Mutating a nanobody against a Nocardia proteinase inhibitor

The surface this nanobody covers is mostly loop, running into the start of a helix, and it mixes aspartates with small nonpolar side chains and a tryptophan. It belongs to an SSI family serine proteinase inhibitor from Nocardia. Every structure and binding effect described here is a computational prediction, not a measurement.

Target sequence: MRRRMVSVMVVLATTVTPLGVANAAPATGKTELTITVSESGDTATDGTFTLSCNPVGGDHWAGADACKRLDTLRAGGMTGFPPVPPDAWCTHQYGGPATAHIQGTWAGRKVDAVFDRNNGCEISRWDRLVPVLPQPPQA

Starting binder: QVQLQESGGGLVQPGGSLRLSCAASGTFSKFGALGWYRQAPGKERELVASIGGNGRTNYAESVEGRFTISRDNVKNTLYLQMNSLKPEDTAMYYCRDIATGSWGQGTQVTVSS

Folding the sequences together gives this model.
Amino acid sequence: MRRRMVSVMVVLATTVTPLGVANAAPATGKTELTITVSESGDTATDGTFTLSCNPVGGDHWAGADACKRLDTLRAGGMTGFPPVPPDAWCTHQYGGPATAHIQGTWAGRKVDAVFDRNNGCEISRWDRLVPVLPQPPQA
Amino acid sequence: QVQLQESGGGLVQPGGSLRLSCAASGTFSKFGALGWYRQAPGKERELVASIGGNGRTNYAESVEGRFTISRDNVKNTLYLQMNSLKPEDTAMYYCRDIATGSWGQGTQVTVSS
């Protein structure tokens, strides 16, 4: 009597271990900032404001739009608010009297940065942060 | 972006009341601040009242206790209740989405006997 060959396909049991990648950690650090603005040209954006993100909270005038801007900058590789490099070539453009101070925690990292509009580099550094910082009126 | 349309202005006697409305064509910025500004002839536009996304309100000293700002996030409408109106309140009143910088067209309020 012929044995029926049971074709036991040896399924190569590749255990698909997912790489321990990850499940890239979500943005794991909290964002809680204090933003102080002076001479913005609008009393609604002058003063000291709080901003939290994930979830959005605080009394910052831009709310979720400020958090979105911070997320975009972080996705672009920014991890803080460094000063203009001392060897940067900057125009002598004046962007008005507005000043700002951002301090607290951004995505788990401490930040403490001051801002002005006294030359082209400082204006560009400021403008990248709008609406976290206000857009001053044109002089 | 969002278009803003004010209504409810007009002529009123001193001591009277008006309620301004500002309808948005879309959704206000989530947790963003909204405000009413005014500009009298020959003067700069000034903040009258603001309301933050957390509901906190601020008022110009000249209107404190007489004006009340409120918002309806379902209807996307901002309000200004103006009581005990004075001739000094005569101005063009503007709605603003402070988060985006957008302005309404304005509505005239005139307080005159």

Numbering is sequential along each chain, not by an antibody scheme. In CDR1, binder S29 hydrogen-bonds to target D65, K30 makes a backbone hydrogen bond with A64, F31 rests on V56, and A33 both packs against W61 and bonds to its backbone. Framework Y37 and CDR3 R96 hold target D42, while framework L47 lies on A44. In CDR3, I98 covers target A44 and W61, and A99 meets A62.

Each design mutates the template, meaning the best binder so far. Mutations are always in the binder.

Problem: Does I98K, in CDR3, disrupt the binder's association with the target?

Solution: Yes, predicted association is severely disrupted. Isoleucine lies against target A44 and W61, whereas the lysine design has no reliable pose. A charge is probably costly on this nonpolar patch.

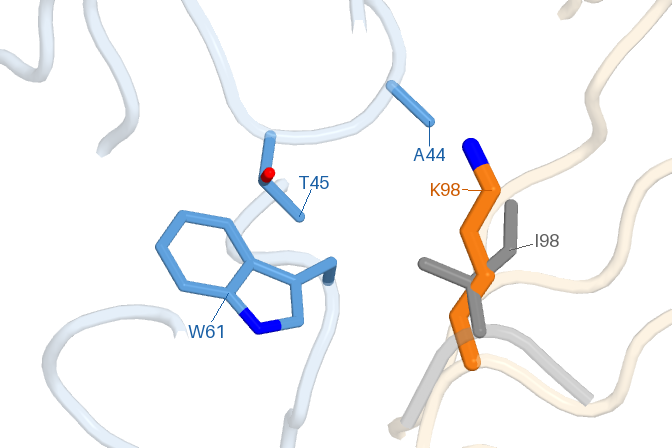
I98K laid onto the template's pose near target A44, T45 and W61, with the old side chain gray, the new one orange and target residues blue. Dashes in these pictures mark polar contacts in a single prediction; the text goes by what most predictions agree on, which may be fewer bonds.

Problem: Does G32S/I98Y, spanning CDR1 and CDR3, show enhanced affinity over the template?

Solution: No, predicted affinity is greatly diminished. G32 only grazes target W61, A62 and G63, and I98 sits on A44 and W61. With both enlarged, no dependable pose emerges. Crowding is plausible, but either mutation could be responsible.

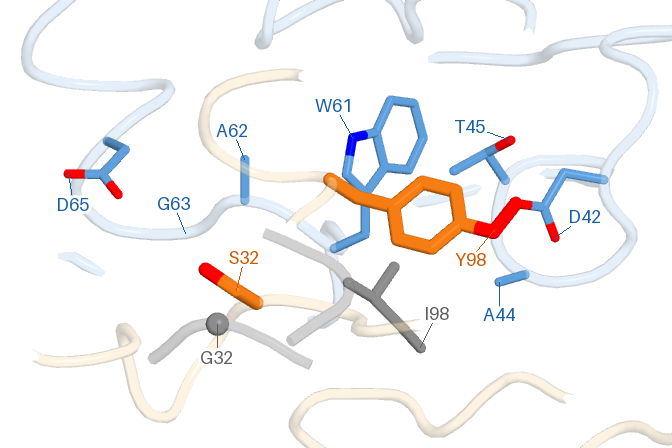
G32S/I98Y near target A44, W61, A62 and G63.

Problem: Should F31T, in CDR1, be considered a downgrade from the template?

Solution: No, it is predicted to be essentially a lateral move. Threonine keeps phenylalanine's contact with target V56, adds G63 and hydrogen-bonds to the A64 backbone. Binder S29 and K30 lose their hydrogen bonds, so gains and losses may cancel. The template stays.

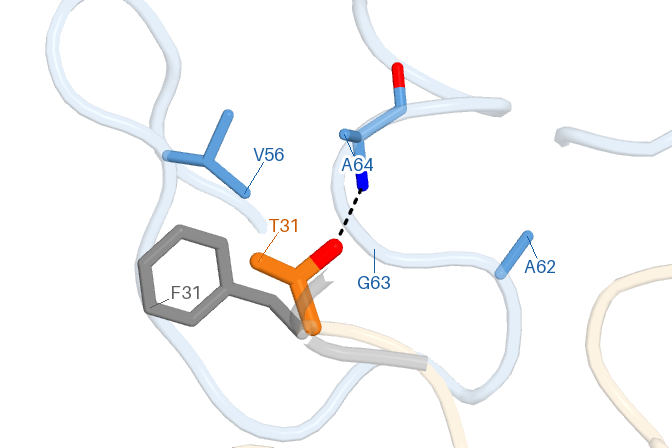
F31T beside target V56, G63 and A64.

Problem: How should K30R/R96K, in CDR1 and CDR3, be ranked against the template?

Solution: Above it in predicted binding, and it becomes the template. R30 keeps the backbone bond with target A64, and K96 keeps the salt bridge with D42. Both swaps preserve positive charge. The unchanged contacts do not explain the gain, and neither mutation can be credited alone.

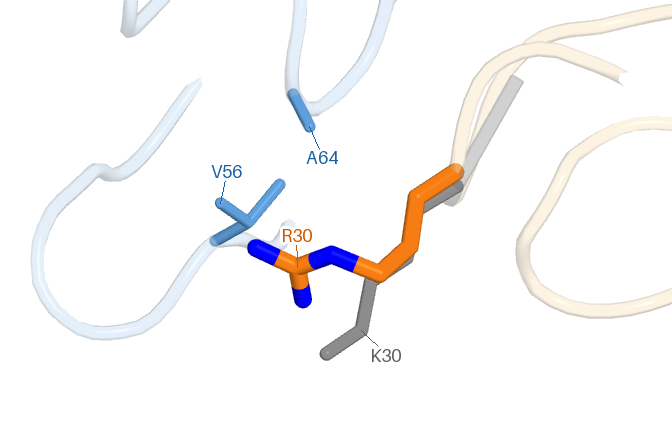
K30R beside target V56 and A64.

Problem: True or false: R30F, in CDR1, changes binding very little.

Solution: False; predicted binding deteriorates sharply. Arginine bonds to target A64 through its backbone, which phenylalanine could also offer, yet the design has no trustworthy pose. The position may prefer a flexible, charged side chain to an aromatic ring.

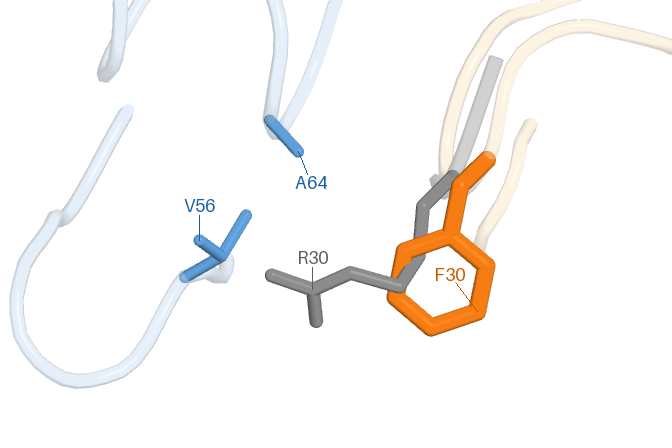
R30F beside target V56 and A64.

Problem: Would S29V/F31S, both in CDR1, leave the binder binding any differently?

Solution: Yes, it is expected to bind much more weakly. Valine lacks the hydroxyl that serine offers target D65 and makes no lasting contact. S31 gives up V56 and merely brushes A62, A64 and D65, while binder R30 loses its bond with A64. The pair seems to loosen the loop.

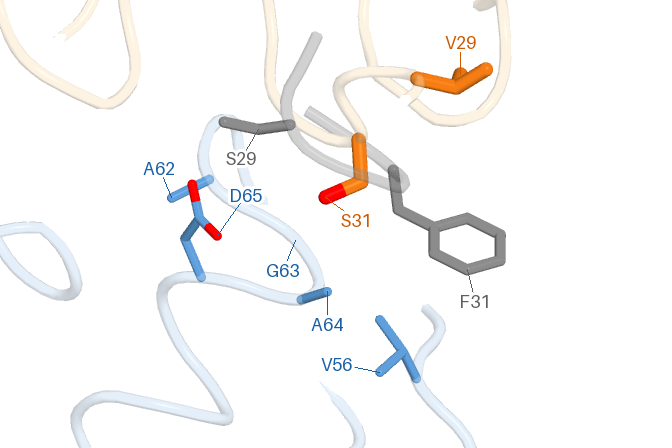
S29V/F31S near target V56, A62, A64 and D65.

Problem: Does G52R, in CDR2, disrupt association with the target?

Solution: No, predicted association is promoted, and the mutation joins the template. Glycine has no stable contact here, while arginine packs against target F49 and D59 and forms a salt bridge with D59. Its length and positive charge appear well suited to reaching this aromatic and acidic pair.

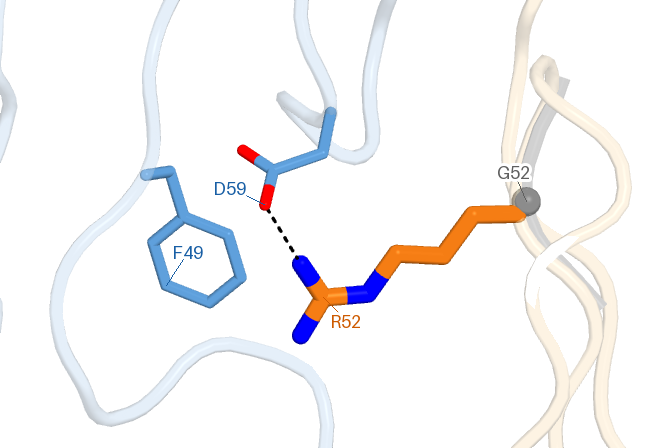
G52R beside target F49 and D59.

Problem: Does F31V, in CDR1, show enhanced affinity over the template?

Solution: No, predicted affinity is diminished. Valine retains target V56 and adds G63, and binder L47 gains T43. However, the hydrogen bonds of binder S29 and R30 go, as does the contact of I98 with target A44. Unlike the similarly shaped threonine, valine has no hydroxyl to compensate, which may matter.

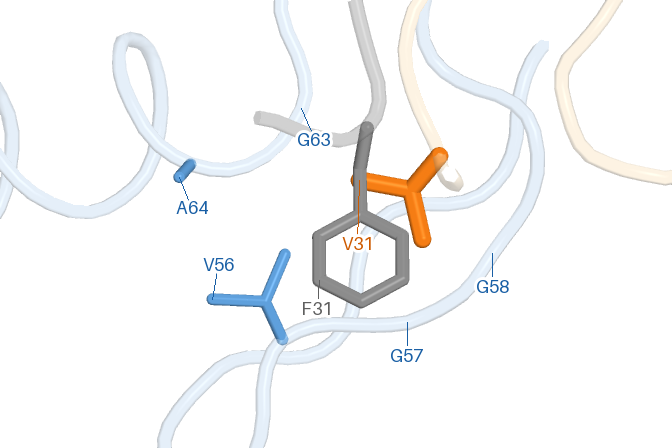
F31V beside target V56, G63 and A64.

Problem: Is R52K/K96E, in CDR2 and CDR3, a downgrade from the template?

Solution: Yes, a large predicted downgrade, with no credible pose. In the template, R52 pairs with target D59 and K96 with D42. Lysine keeps the charge at 52, but glutamate at 96 would face another acid. Repulsion is a likely cause, although the mutations are not tested separately.

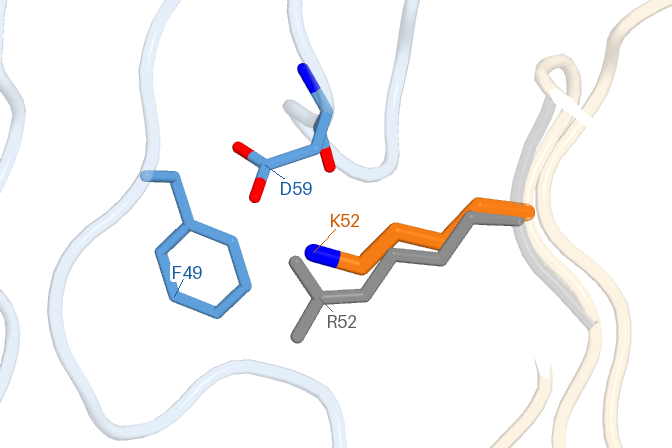
R52K laid onto the template's pose near target F49 and D59.

Problem: Where does A99V, in CDR3, rank against the template?

Solution: Below it in predicted binding. Alanine touches target A62, and valine also reaches W61 and P131. Meanwhile binder F31 trades V56 for A64, and R30 loses its backbone bond. The added bulk seems to shift CDR1, so touching more of the target need not help.

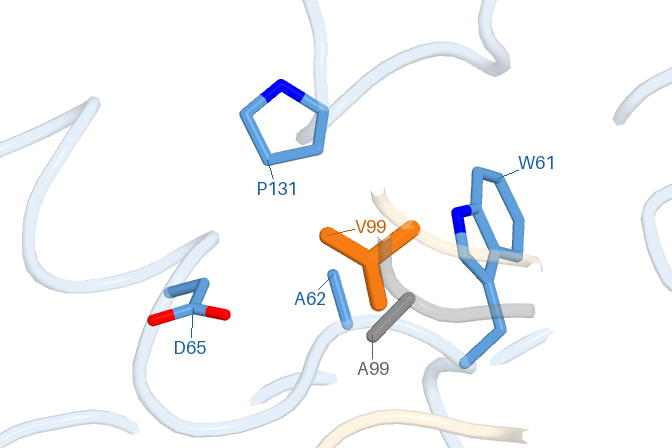
A99V among target W61, A62 and P131.

Problem: True or false: F31Y/I98L, in CDR1 and CDR3, changes binding very little.

Solution: True, according to the prediction. Tyrosine rests on target V56 as phenylalanine does, leucine covers A44 and W61 as isoleucine does, and binder L47 picks up T43. Both swaps largely conserve size and character, which probably explains the tolerance. Neither is carried forward.

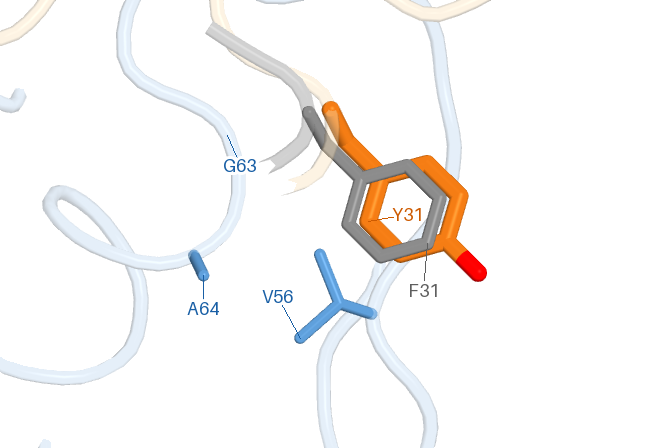
F31Y beside target V56, G63 and A64.

Problem: Would G53P, in CDR2, make any difference to binding?

Solution: Yes, the design is predicted to bind much more strongly and becomes the template. Where glycine makes no lasting contact, proline nestles against target D59 and H60. Binder R52 gains a hydrogen bond to the T48 backbone, F31 gains a backbone bond with G63, and L47 reaches T43. The gain comes despite losing the hydrogen bonds of S29 and R30 and the contact of I98 with A44. Proline restricts the backbone and may hold CDR2 in a shape that fits.

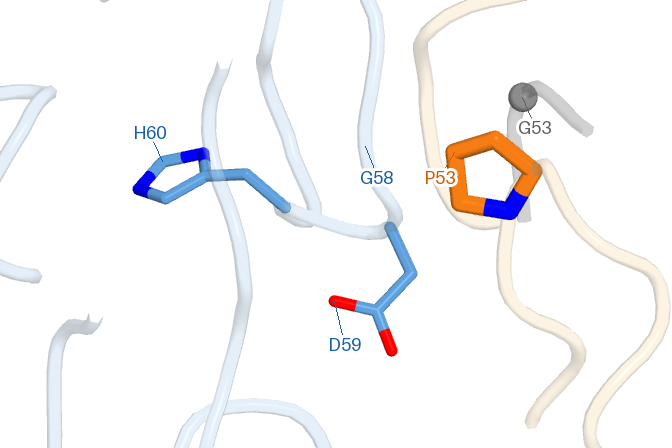
G53P beside target G58, D59 and H60.

Problem: Does F31Y/P53G, in CDR1 and CDR2, disrupt association with the target?

Solution: Yes, predicted association is badly disrupted. G53 abandons target D59 and H60, Y31 keeps V56 but not the G63 bond, and binder R52 loses T48. The older contacts of S29, R30 and I98 return without rescuing it. Removing proline is probably the main cause, since adding it alone helps so much.

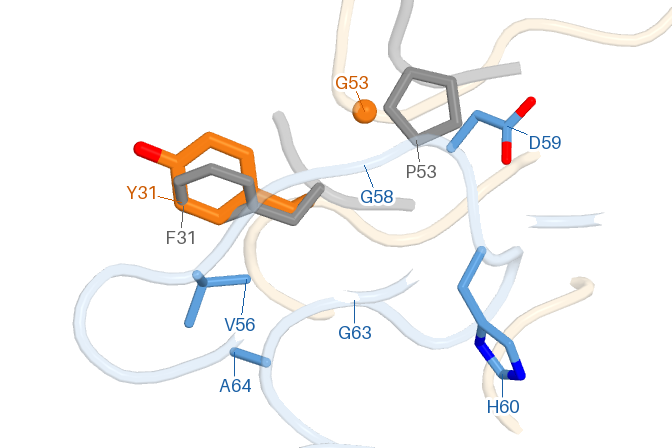
F31Y/P53G near target V56, D59, H60 and G63.

Problem: Does F31I, in CDR1, enhance affinity over the template?

Solution: No, predicted affinity is much diminished. Phenylalanine provides packing on target V56 and a backbone bond with G63, and isoleucine exchanges both for contact with A64. Being hydrophobic is apparently not enough here.

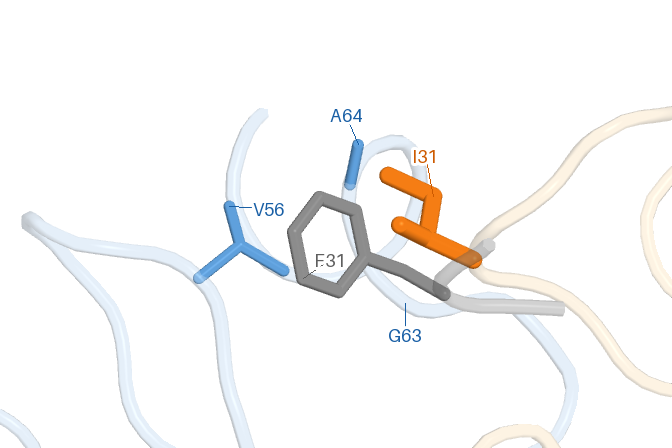
F31I near target V56, G63 and A64.

Problem: Should G32Y/S50I, in CDR1 and CDR2, count as a downgrade?

Solution: Yes, a steep downgrade is predicted. G32 and S50 only skim target W61 and A44, respectively. Y32 now packs against and hydrogen-bonds to D65, and both I50 and I98 contact A44. Yet binder R52 loses its D59 salt bridge and T48 bond, suggesting that the extra bulk displaces CDR2.

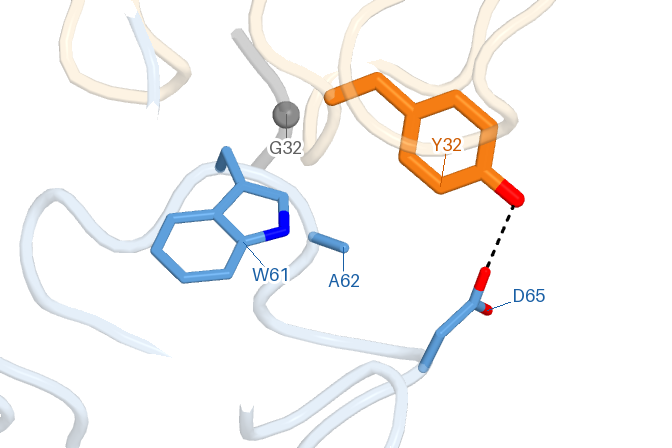
G32Y near target W61, A62 and D65.

Problem: How should F31R/N54Q, in CDR1 and CDR2, be ranked against the template?

Solution: Below it in predicted binding. Arginine preserves phenylalanine's contact with target V56 and the backbone bond with G63. Glutamine keeps asparagine's contact with D59 and adds G58. These contacts neither explain the decline nor single out a mutation.

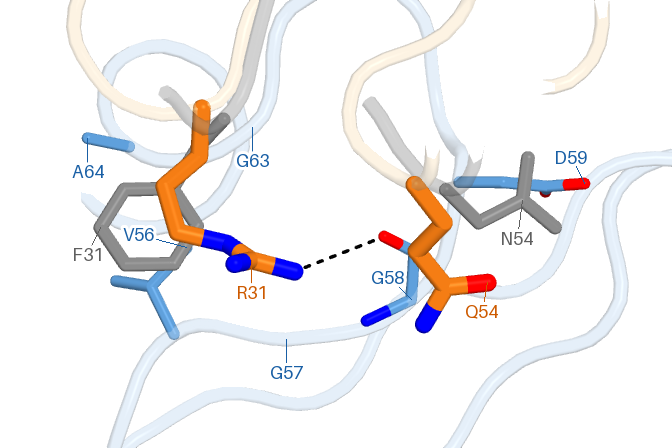
F31R/N54Q near target V56, G58, D59 and G63.

The best design overall carries K30R/G52R/G53P/R96K. It has a confidently modelled interface and is predicted to bind far better than the starting nanobody.

Final binder: QVQLQESGGGLVQPGGSLRLSCAASGTFSRFGALGWYRQAPGKERELVASIRPNGRTNYAESVEGRFTISRDNVKNTLYLQMNSLKPEDTAMYYCKDIATGSWGQGTQVTVSS

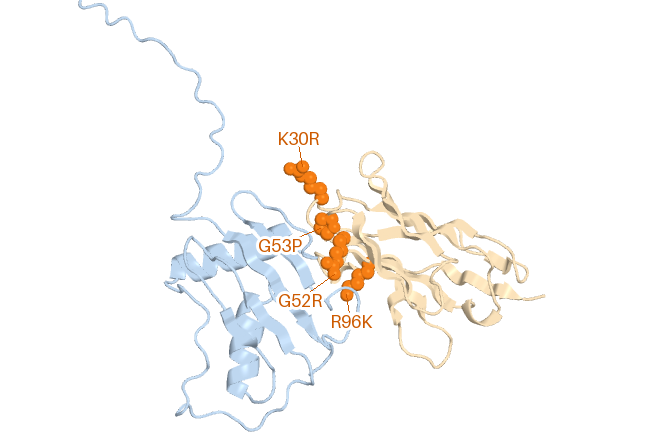
The final complex, with the target pale blue, the binder pale orange and side chains that differ from the start as orange spheres.

Against this target, the predictions favor a positive charge at each of two aspartates: binder R52 at target D59, and K96, assisted by Y37, at D42. They especially favor proline at binder position 53, against target D59 and H60, with N54 alongside. The patch around target A44, W61 and A62 suits modest nonpolar side chains: A33, L47, isoleucine or perhaps leucine at 98, and alanine at 99. At binder position 31, phenylalanine over target V56 remains the choice, although threonine, and tyrosine paired with I98L, hold level in earlier templates.

The predictions disfavor lysine at 98, phenylalanine at 30, valine at 99, and valine or isoleucine at 31. On the less certain evidence of paired mutations, they also discourage an acid at 96 and extra bulk at 32 or 50. New contacts appear to help only when they are worth more than those they displace.